# A nanobody against phosphopantothenoylcysteine decarboxylase/ligase

The target was bacterial phosphopantothenoylcysteine decarboxylase/phosphopantothenate--cysteine ligase.

Target sequence: MNILFQLSGSIACYKACTVVSRLVQAGHTVQCVATESALKFIGAATLEGLSGRALLTETFAPGRWMEHIELNRWADISVLCPATANRLNKMASGVADDLLGNLWLTHDFAKPLFVAPAMNTRMWTHPVTQESVQKLESLGVTILRPDAGNLACGDVGEGRLMEPDAILRAILA

Starting nanobody: QLQLVESGGGLVQAGGSMRLSCAASRNIRNYYMGWHRQAPGKQRELVAKIFFRIIEYADSVKGRFTISRDNTKNTVYLQMNSLKVEDTAVYYCAAHLPAFPEEYWGQGTQVTVSS

Modelled complex:
């Protein structure tokens, strides 16, 4: 299958690399798309090495304005992993100020979209984030809910990216 | 929780056709939906599953069976053509949400293919 794998900026990007590698090893074609912020956490060369394809990033180059439409036509499955609070809230409100936002607004709802959130627990439990999650779910997006865990003193609860094995089972079930 | 009710089973002659239906008690848009079967003395096996546009069939039924669904009716179908005696089994509808361990099963419907 053709998998459109989208990354936003989080320390969880290294776990997303495991998912990319496993999808390629299972015989899938993986096209990675990363925000500029994601590239602060994982190098473009790593994603290109794992996927075997050139990484697509946010660009303003002329003649590239149709790329999001062509990517959505190509994809059998779309994945956003990790998804930040910023990304979720932008998706729910229809803000499309980058390639990932344009991919969302031109998403083919006959195809599955998996979103794996990763963020601080306070961001995850914030009423606005939860409203955004509920809205995306009502539109048919599959939210791969973050794991619960004990954090440093004063931080308890969900926010950690779902483990790569569980993400793979959900995508490939 | 989610309730699944199968219908459409019965007796059919080899080479015949039959359509099974599975009615769900709520919206199934985000569920992996599937048909499994269990012949006497055998283990339950996957027949077909559907998730959005993604469809998978067991090798033994490819080209003969077609899974489909109507989300407006919360219903999944299994169209069975060119039936063989070895297709005789109890057919179960199954559902699960991605990344959740819970599986929901219907009561099953008997399909008997006579020679």
């Amino acid at each position: 299958m053709n998998i459109l794998f989208q990354l936003s900026g989080s320390i969880a990007c290294y776990k997303a690399c495991t998912v990319v590698s496993r999808l390629v090893q299972a015989g899938h074609t993986v096209q990675c798309v990363a925000t500029e912020s994601a590239l602060k956490f994982i190098g473009a060369a790593t994603l290109e090495g794992l996927s075997g394809r050139a990484l697509l990033t946010e660009t303003f180059a002329p003649g590239r304005w149709m790329e999001h439409i062509e990517l959505n036509r190509w994809a059998d499955i779309s994945v956003l992993c990790p998804a930040t609070a910023n990304r979720l809230n932008k998706m729910a409100s229809g803000v499309a100020d980058d390639l990932l936002g344009n991919l969302w607004l031109t998403h083919d709802f006959a195809k599955p979209l998996f979103v794996a959130p990763a963020m601080n627990t306070r961001m995850w439990t914030h009423p606005v984030t939860q409203e955004s999650v509920q809205k995306l779910e009502s539109l048919g997006v599959t939210i791969l809910r973050p794991d619960a865990g004990n954090l440093a003193c004063g931080d308890v609860g969900e926010g950690r990216l779902m483990e790569p094995d569980a993400i793979l089972r959900a995508i490939l079930a | 929780q989610l309730q699944l009710v199968e219908s459409g089973g019965g007796l059919v002659q080899a080479g015949g056709s039959m359509r099974l239906s599975c009615a769900a008690s709520r919206n199934i848009r985000n569920y992996y939906m599937g048909w499994h079967r269990q012949a006497p003395g055998k283990q339950r096996e996957l027949v077909a599953k559907i998730f959005f546009r993604i469809i998978e069939y067991a090798d033994s039924v490819k080209g003969r069976f077609t899974i489909s669904r109507d989300n407006t009716k919360n219903t999944v179908y299994l169209q069975m053509n060119s039936l063989k005696v070895e297709d005789t089994a109890v057919y179960y509808c199954a559902a699960h949400l991605p990344a959740f361990p819970e599986e929901y099963w219907g009561q099953g419907t008997q399909v008997t293919v006579s020679s």

All structures and outcomes were computed rather than measured, so each verdict on binding is a prediction resting on the score of a modelled interface.

## CDR3 and CDR2 around target residues 108–114

Round 1, p.Pro98Leu in CDR3, was inferior by the score to the starting design, which remained the template. The binder's Pro98 had rested against target Phe114, Thr142 and Ala170, whereas the leucine variant could not be placed reliably. Leucine is also hydrophobic, so proline's compact shape or its restraint of the loop probably mattered.

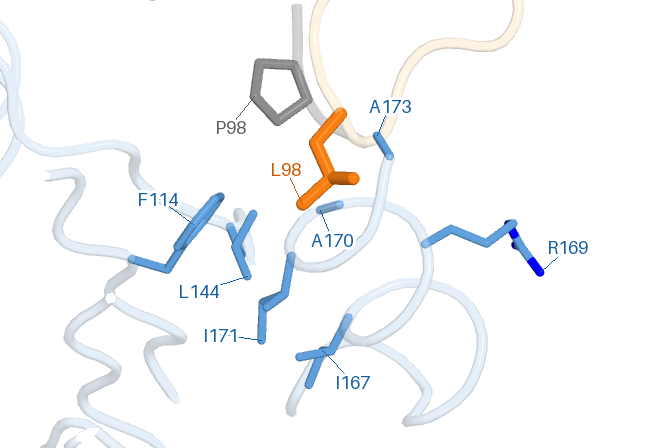
The p.Pro98Leu variant laid onto the template's pose, with the old side chain gray, the new one orange and target residues, including Phe114, Leu144 and Ala170, blue. Dashes in these pictures mark polar contacts in a single prediction; a bond that most other predictions lack is treated as absent in the text.

In round 2, the CDR2 change p.Arg53Asn proved superior and became the template. Arginine had formed a salt bridge with target Asp108, but also sat near the positive charge of target Lys111. Asparagine kept the backbone-to-backbone hydrogen bond to target Ala110 and settled against Ala110 and Lys111. Closer packing and less repulsion apparently outweighed losing both the salt bridge and a contact between binder Ile54 and target Met1.

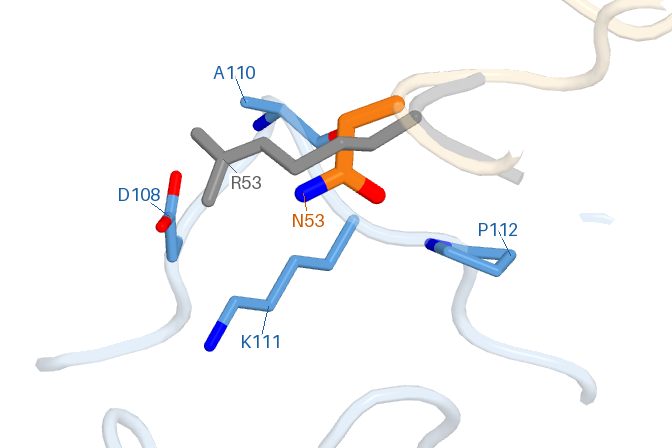
The p.Arg53Asn change beside target Asp108, Ala110 and Lys111.

Round 3 tried p.Pro98Asn, which scored as far inferior. No dependable pose emerged to show what replaced proline's packing on target Phe114, Thr142 and Ala170. Like leucine, asparagine removed the ring, and its polar amide may have suited this largely nonpolar patch even less.

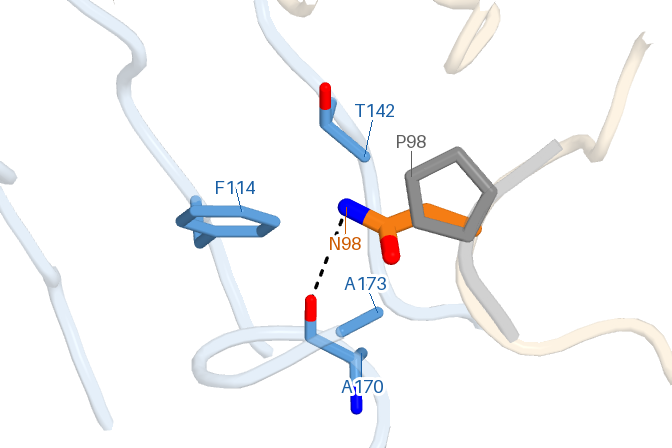
The p.Pro98Asn change among target Phe114, Thr142 and Ala170.

## CDR1 and CDR2 along the target's loops and helix ends

With p.Arg29Tyr in CDR1, round 4 was inferior to the template. Arginine had hydrogen-bonded to the backbone of target Leu139 and touched Gly140. Tyrosine lay against both but made no hydrogen bond, suggesting that a flexible donor reached this backbone more easily than a rigid ring.

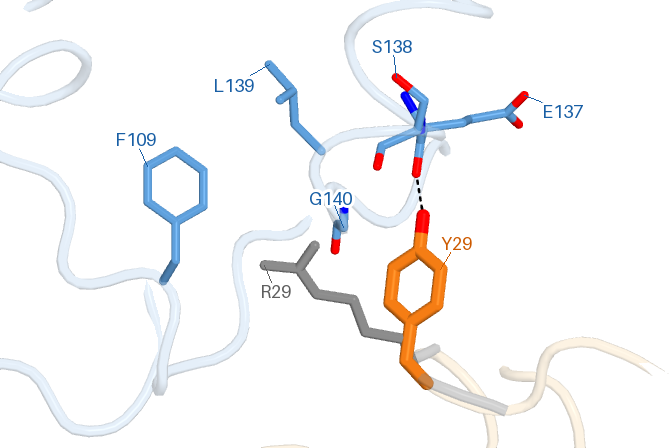
The p.Arg29Tyr change near target Ser138, Leu139 and Gly140.

Round 5 made p.Lys49Glu in CDR2, and the result was far inferior by the score. Lysine had hydrogen-bonded to the backbone of Ala173, the last residue of the target chain shown. The variant's placement was uncertain, but glutamate cannot donate that bond and was plausibly repelled by the oxygens there.

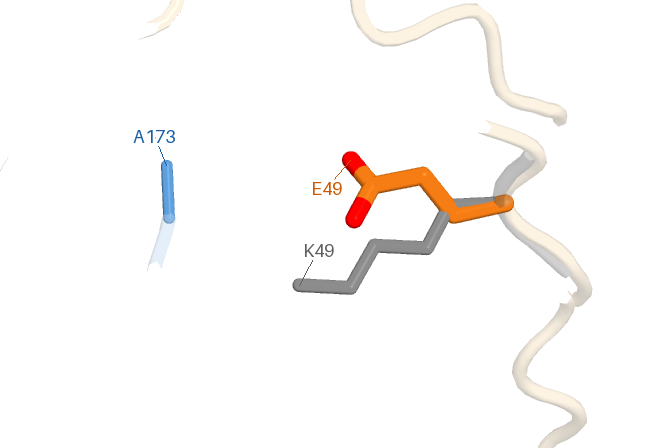
The p.Lys49Glu variant overlaid on the template's pose beside target Ala173.

Round 6, p.Ile54Leu in CDR2, scored about level with the template and was not kept. Leucine preserved isoleucine's contacts with target Ile77 and Pro112 and also reached Met1. The added contact brought no evident gain, and either aliphatic shape seemed acceptable.

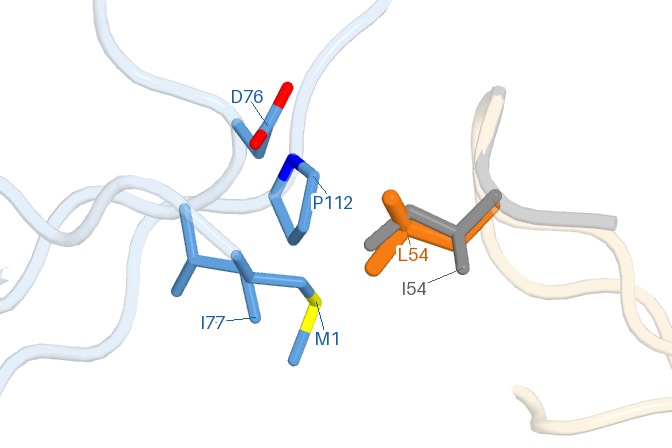
The p.Ile54Leu change with target Met1, Ile77 and Pro112.

The CDR1 change of round 7, p.Tyr32Phe, was inferior. Phenylalanine still leaned on target Ala173, but without the hydroxyl it lost tyrosine's hydrogen bonds to the backbone of target Ala170 and Ile171. A new bond from binder Asn30 to the backbone of target Glu137 apparently did not compensate.

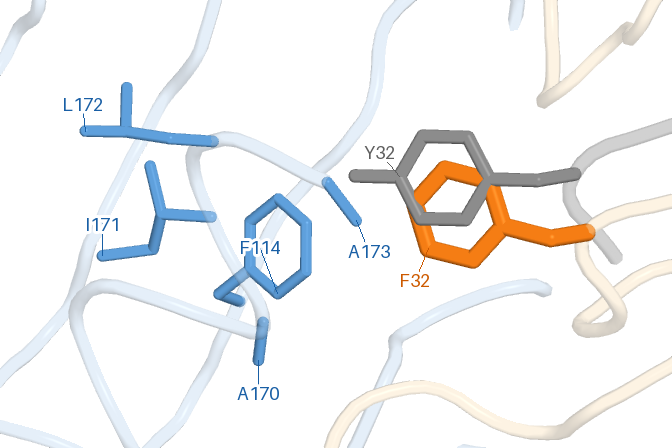
The p.Tyr32Phe change next to target Ala170, Ile171 and Ala173.

In round 8, p.Phe52Gln in CDR2 came out far inferior. The phenyl ring had covered target Ala110, Lys111 and Pro112, and with glutamine the model found no convincing arrangement. A flexible polar side chain was probably a poor substitute for that broad nonpolar face.

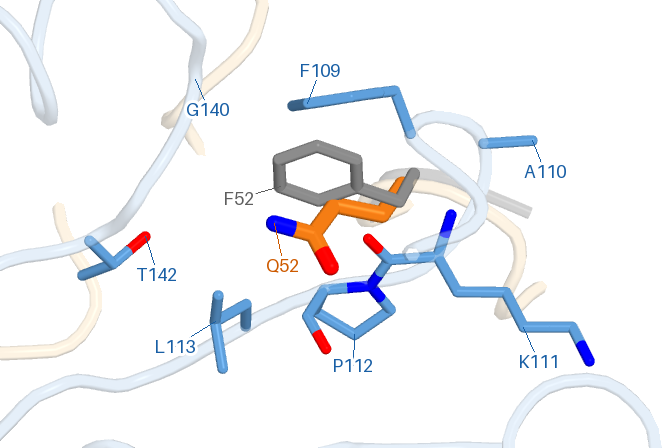
The p.Phe52Gln variant laid onto the template's pose near target Ala110, Lys111 and Pro112.

Round 9 introduced p.Tyr32Arg, which was superior by the score and was carried forward. Arginine retained tyrosine's packing on target Ala173 and its backbone hydrogen bonds to Ala170 and Ile171, and bonded to the Ala173 backbone as well. Carbonyls left exposed at a helix end generally suit a positive donor, which may explain the gain. Elsewhere, binder Asn30 bonded to the backbone of target Glu137, and binder Phe52 reached target Gly140.

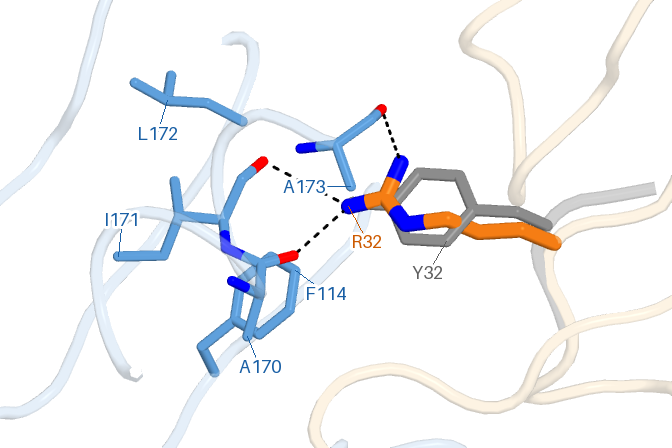
The p.Tyr32Arg change beside target Ala170, Ile171 and Ala173.

Against this new template, p.Phe52Tyr in round 10 was inferior. The ring stayed on target Ala110, Lys111 and Pro112, while its packing on Gly140 gave way to a backbone hydrogen bond. Meanwhile binder Arg29 lost its packing on target Leu139, and binder Asn30 lost its contacts with target Glu137 and Gly140. Accommodating the hydroxyl seemed to disturb CDR1.

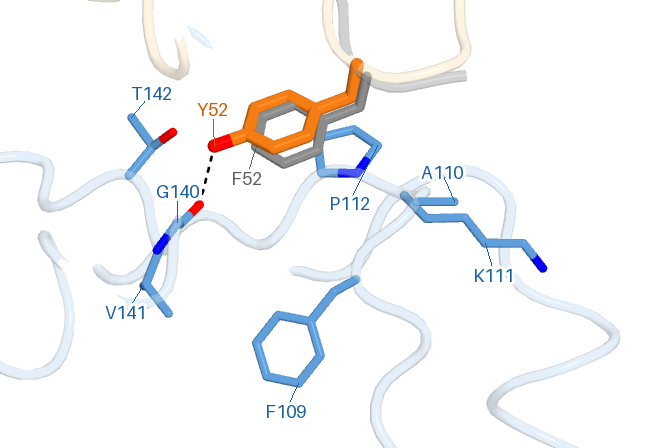
The p.Phe52Tyr change with target Ala110, Lys111, Pro112 and Gly140.

Round 11 reversed a charge with p.Arg32Glu and was far inferior. The complex could no longer be modelled with confidence. Where arginine had bonded to the backbone of target Ala170, Ile171 and Ala173, glutamate would presumably have faced those oxygens with a negative charge and nothing to donate.

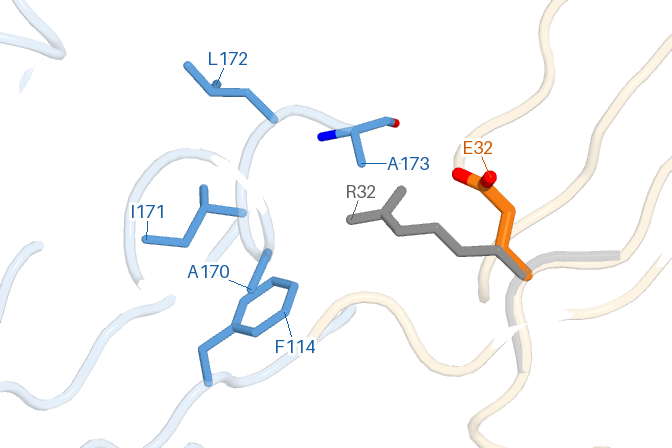
The p.Arg32Glu variant overlaid on the template's pose at target Ala170, Ile171 and Ala173.

The score rated round 12, p.Phe51Trp in CDR2, far inferior to the template. Phenylalanine had fitted against target Pro112 and Phe114, while the tryptophan variant had no trustworthy pose. Both residues are aromatic, so the indole's extra bulk was the likely problem.

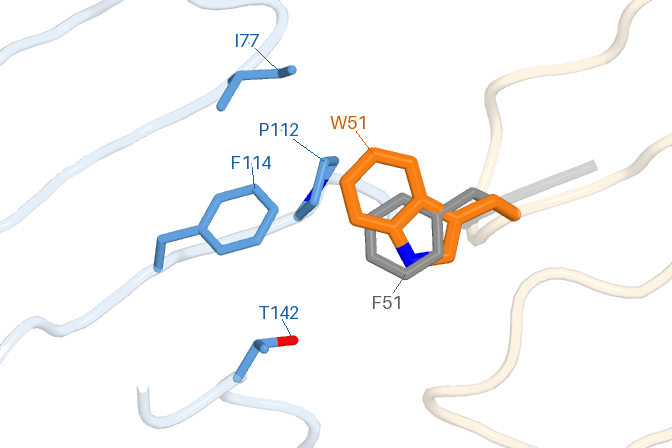
The p.Phe51Trp change among target Ile77, Pro112, Phe114 and Thr142.

## Around target Arg145 and the C-terminal helix

Round 13, p.Phe100Tyr in CDR3, was superior and gave the next template. Both rings only grazed target Arg145, so the contacts in this comparison did not explain the gain.

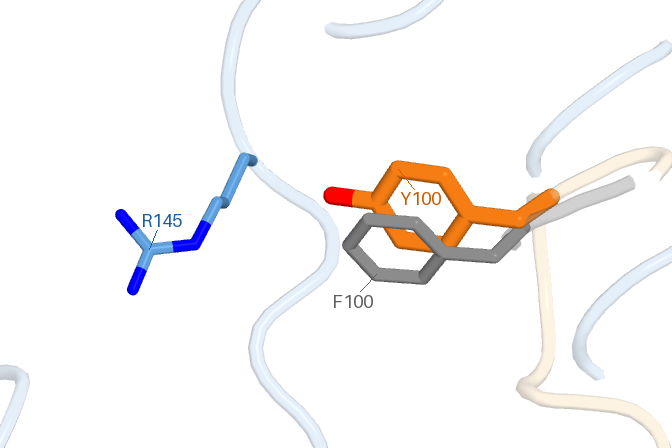
The p.Phe100Tyr change beside target Arg145.

In round 14, the neighbouring p.Ala99Gly scored as superior and was retained. Alanine had packed against target Met162, whereas glycine merely brushed Leu144, Met162 and Ala170. Lighter contact would hardly explain the result, but glycine's backbone freedom may have let CDR3 settle more comfortably.

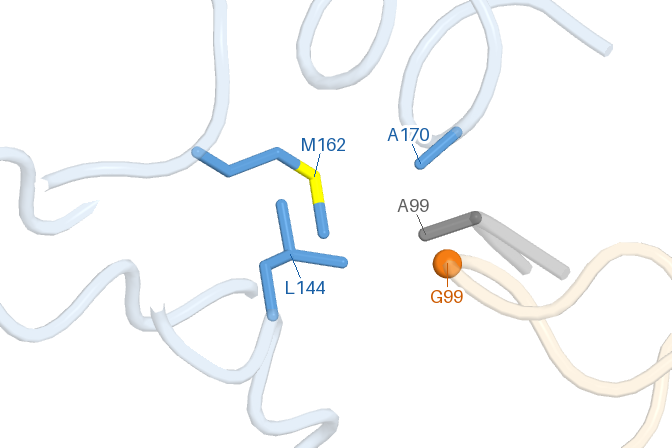
The p.Ala99Gly change near target Leu144, Met162 and Ala170.

Round 15 tested p.Arg32Ile, which was inferior by the score and left the template unchanged. Isoleucine kept the packing on target Ala173 but lost arginine's backbone hydrogen bonds to Ala170, Ile171 and Ala173. As with phenylalanine, nonpolar contact alone seemed unable to replace a donor.

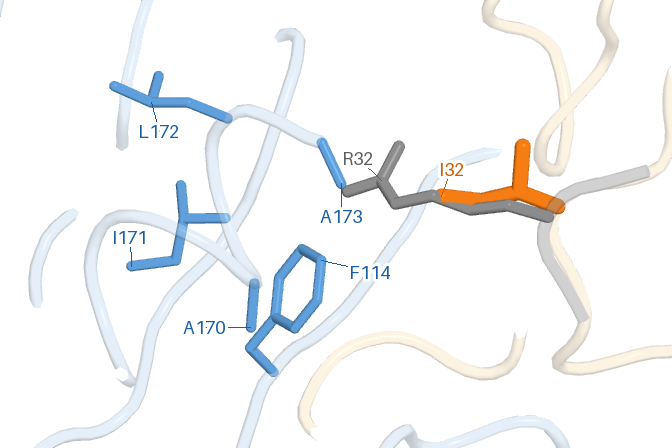
The p.Arg32Ile change next to target Ala170, Ile171 and Ala173.

## The whole interface

The best design carried p.Tyr32Arg + p.Arg53Asn + p.Ala99Gly + p.Phe100Tyr and was far superior to the start by the score. Its interface was predicted with confidence, and in this model binder Tyr100 hydrogen-bonded to target Arg145.

Final nanobody: QLQLVESGGGLVQAGGSMRLSCAASRNIRNYRMGWHRQAPGKQRELVAKIFFNIIEYADSVKGRFTISRDNTKNTVYLQMNSLKVEDTAVYYCAAHLPGYPEEYWGQGTQVTVSS

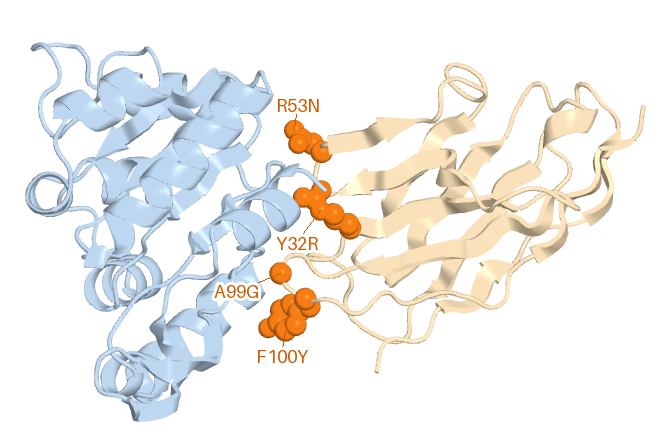
The whole final complex, with the target pale blue, the binder pale orange and the side chains that differ from the start as orange spheres.

The predictions favored hydrogen-bond donors facing the target's exposed backbone. Binder Arg32 and Lys49 served the chain end around target Ala170 to Ala173, while binder Arg29 and Asn30 met the stretch from target Glu137 to Gly140. They also favored closely fitted nonpolar packing, with binder Phe51, Phe52 and Pro98 spread over the surface around target Pro112 and Phe114, and either isoleucine or leucine at binder position 54. Elsewhere on the binder, they preferred neutral asparagine to arginine at 53, glycine to alanine at 99 and tyrosine to phenylalanine at 100.

By the same predictions, the binder changes most worth avoiding were glutamate at 32 or 49, tryptophan at 51 and a polar amide at 52 or 98. Smaller but clear penalties came with a side chain unable to hydrogen-bond at 32, tyrosine at 29 or 52, and leucine in place of Pro98.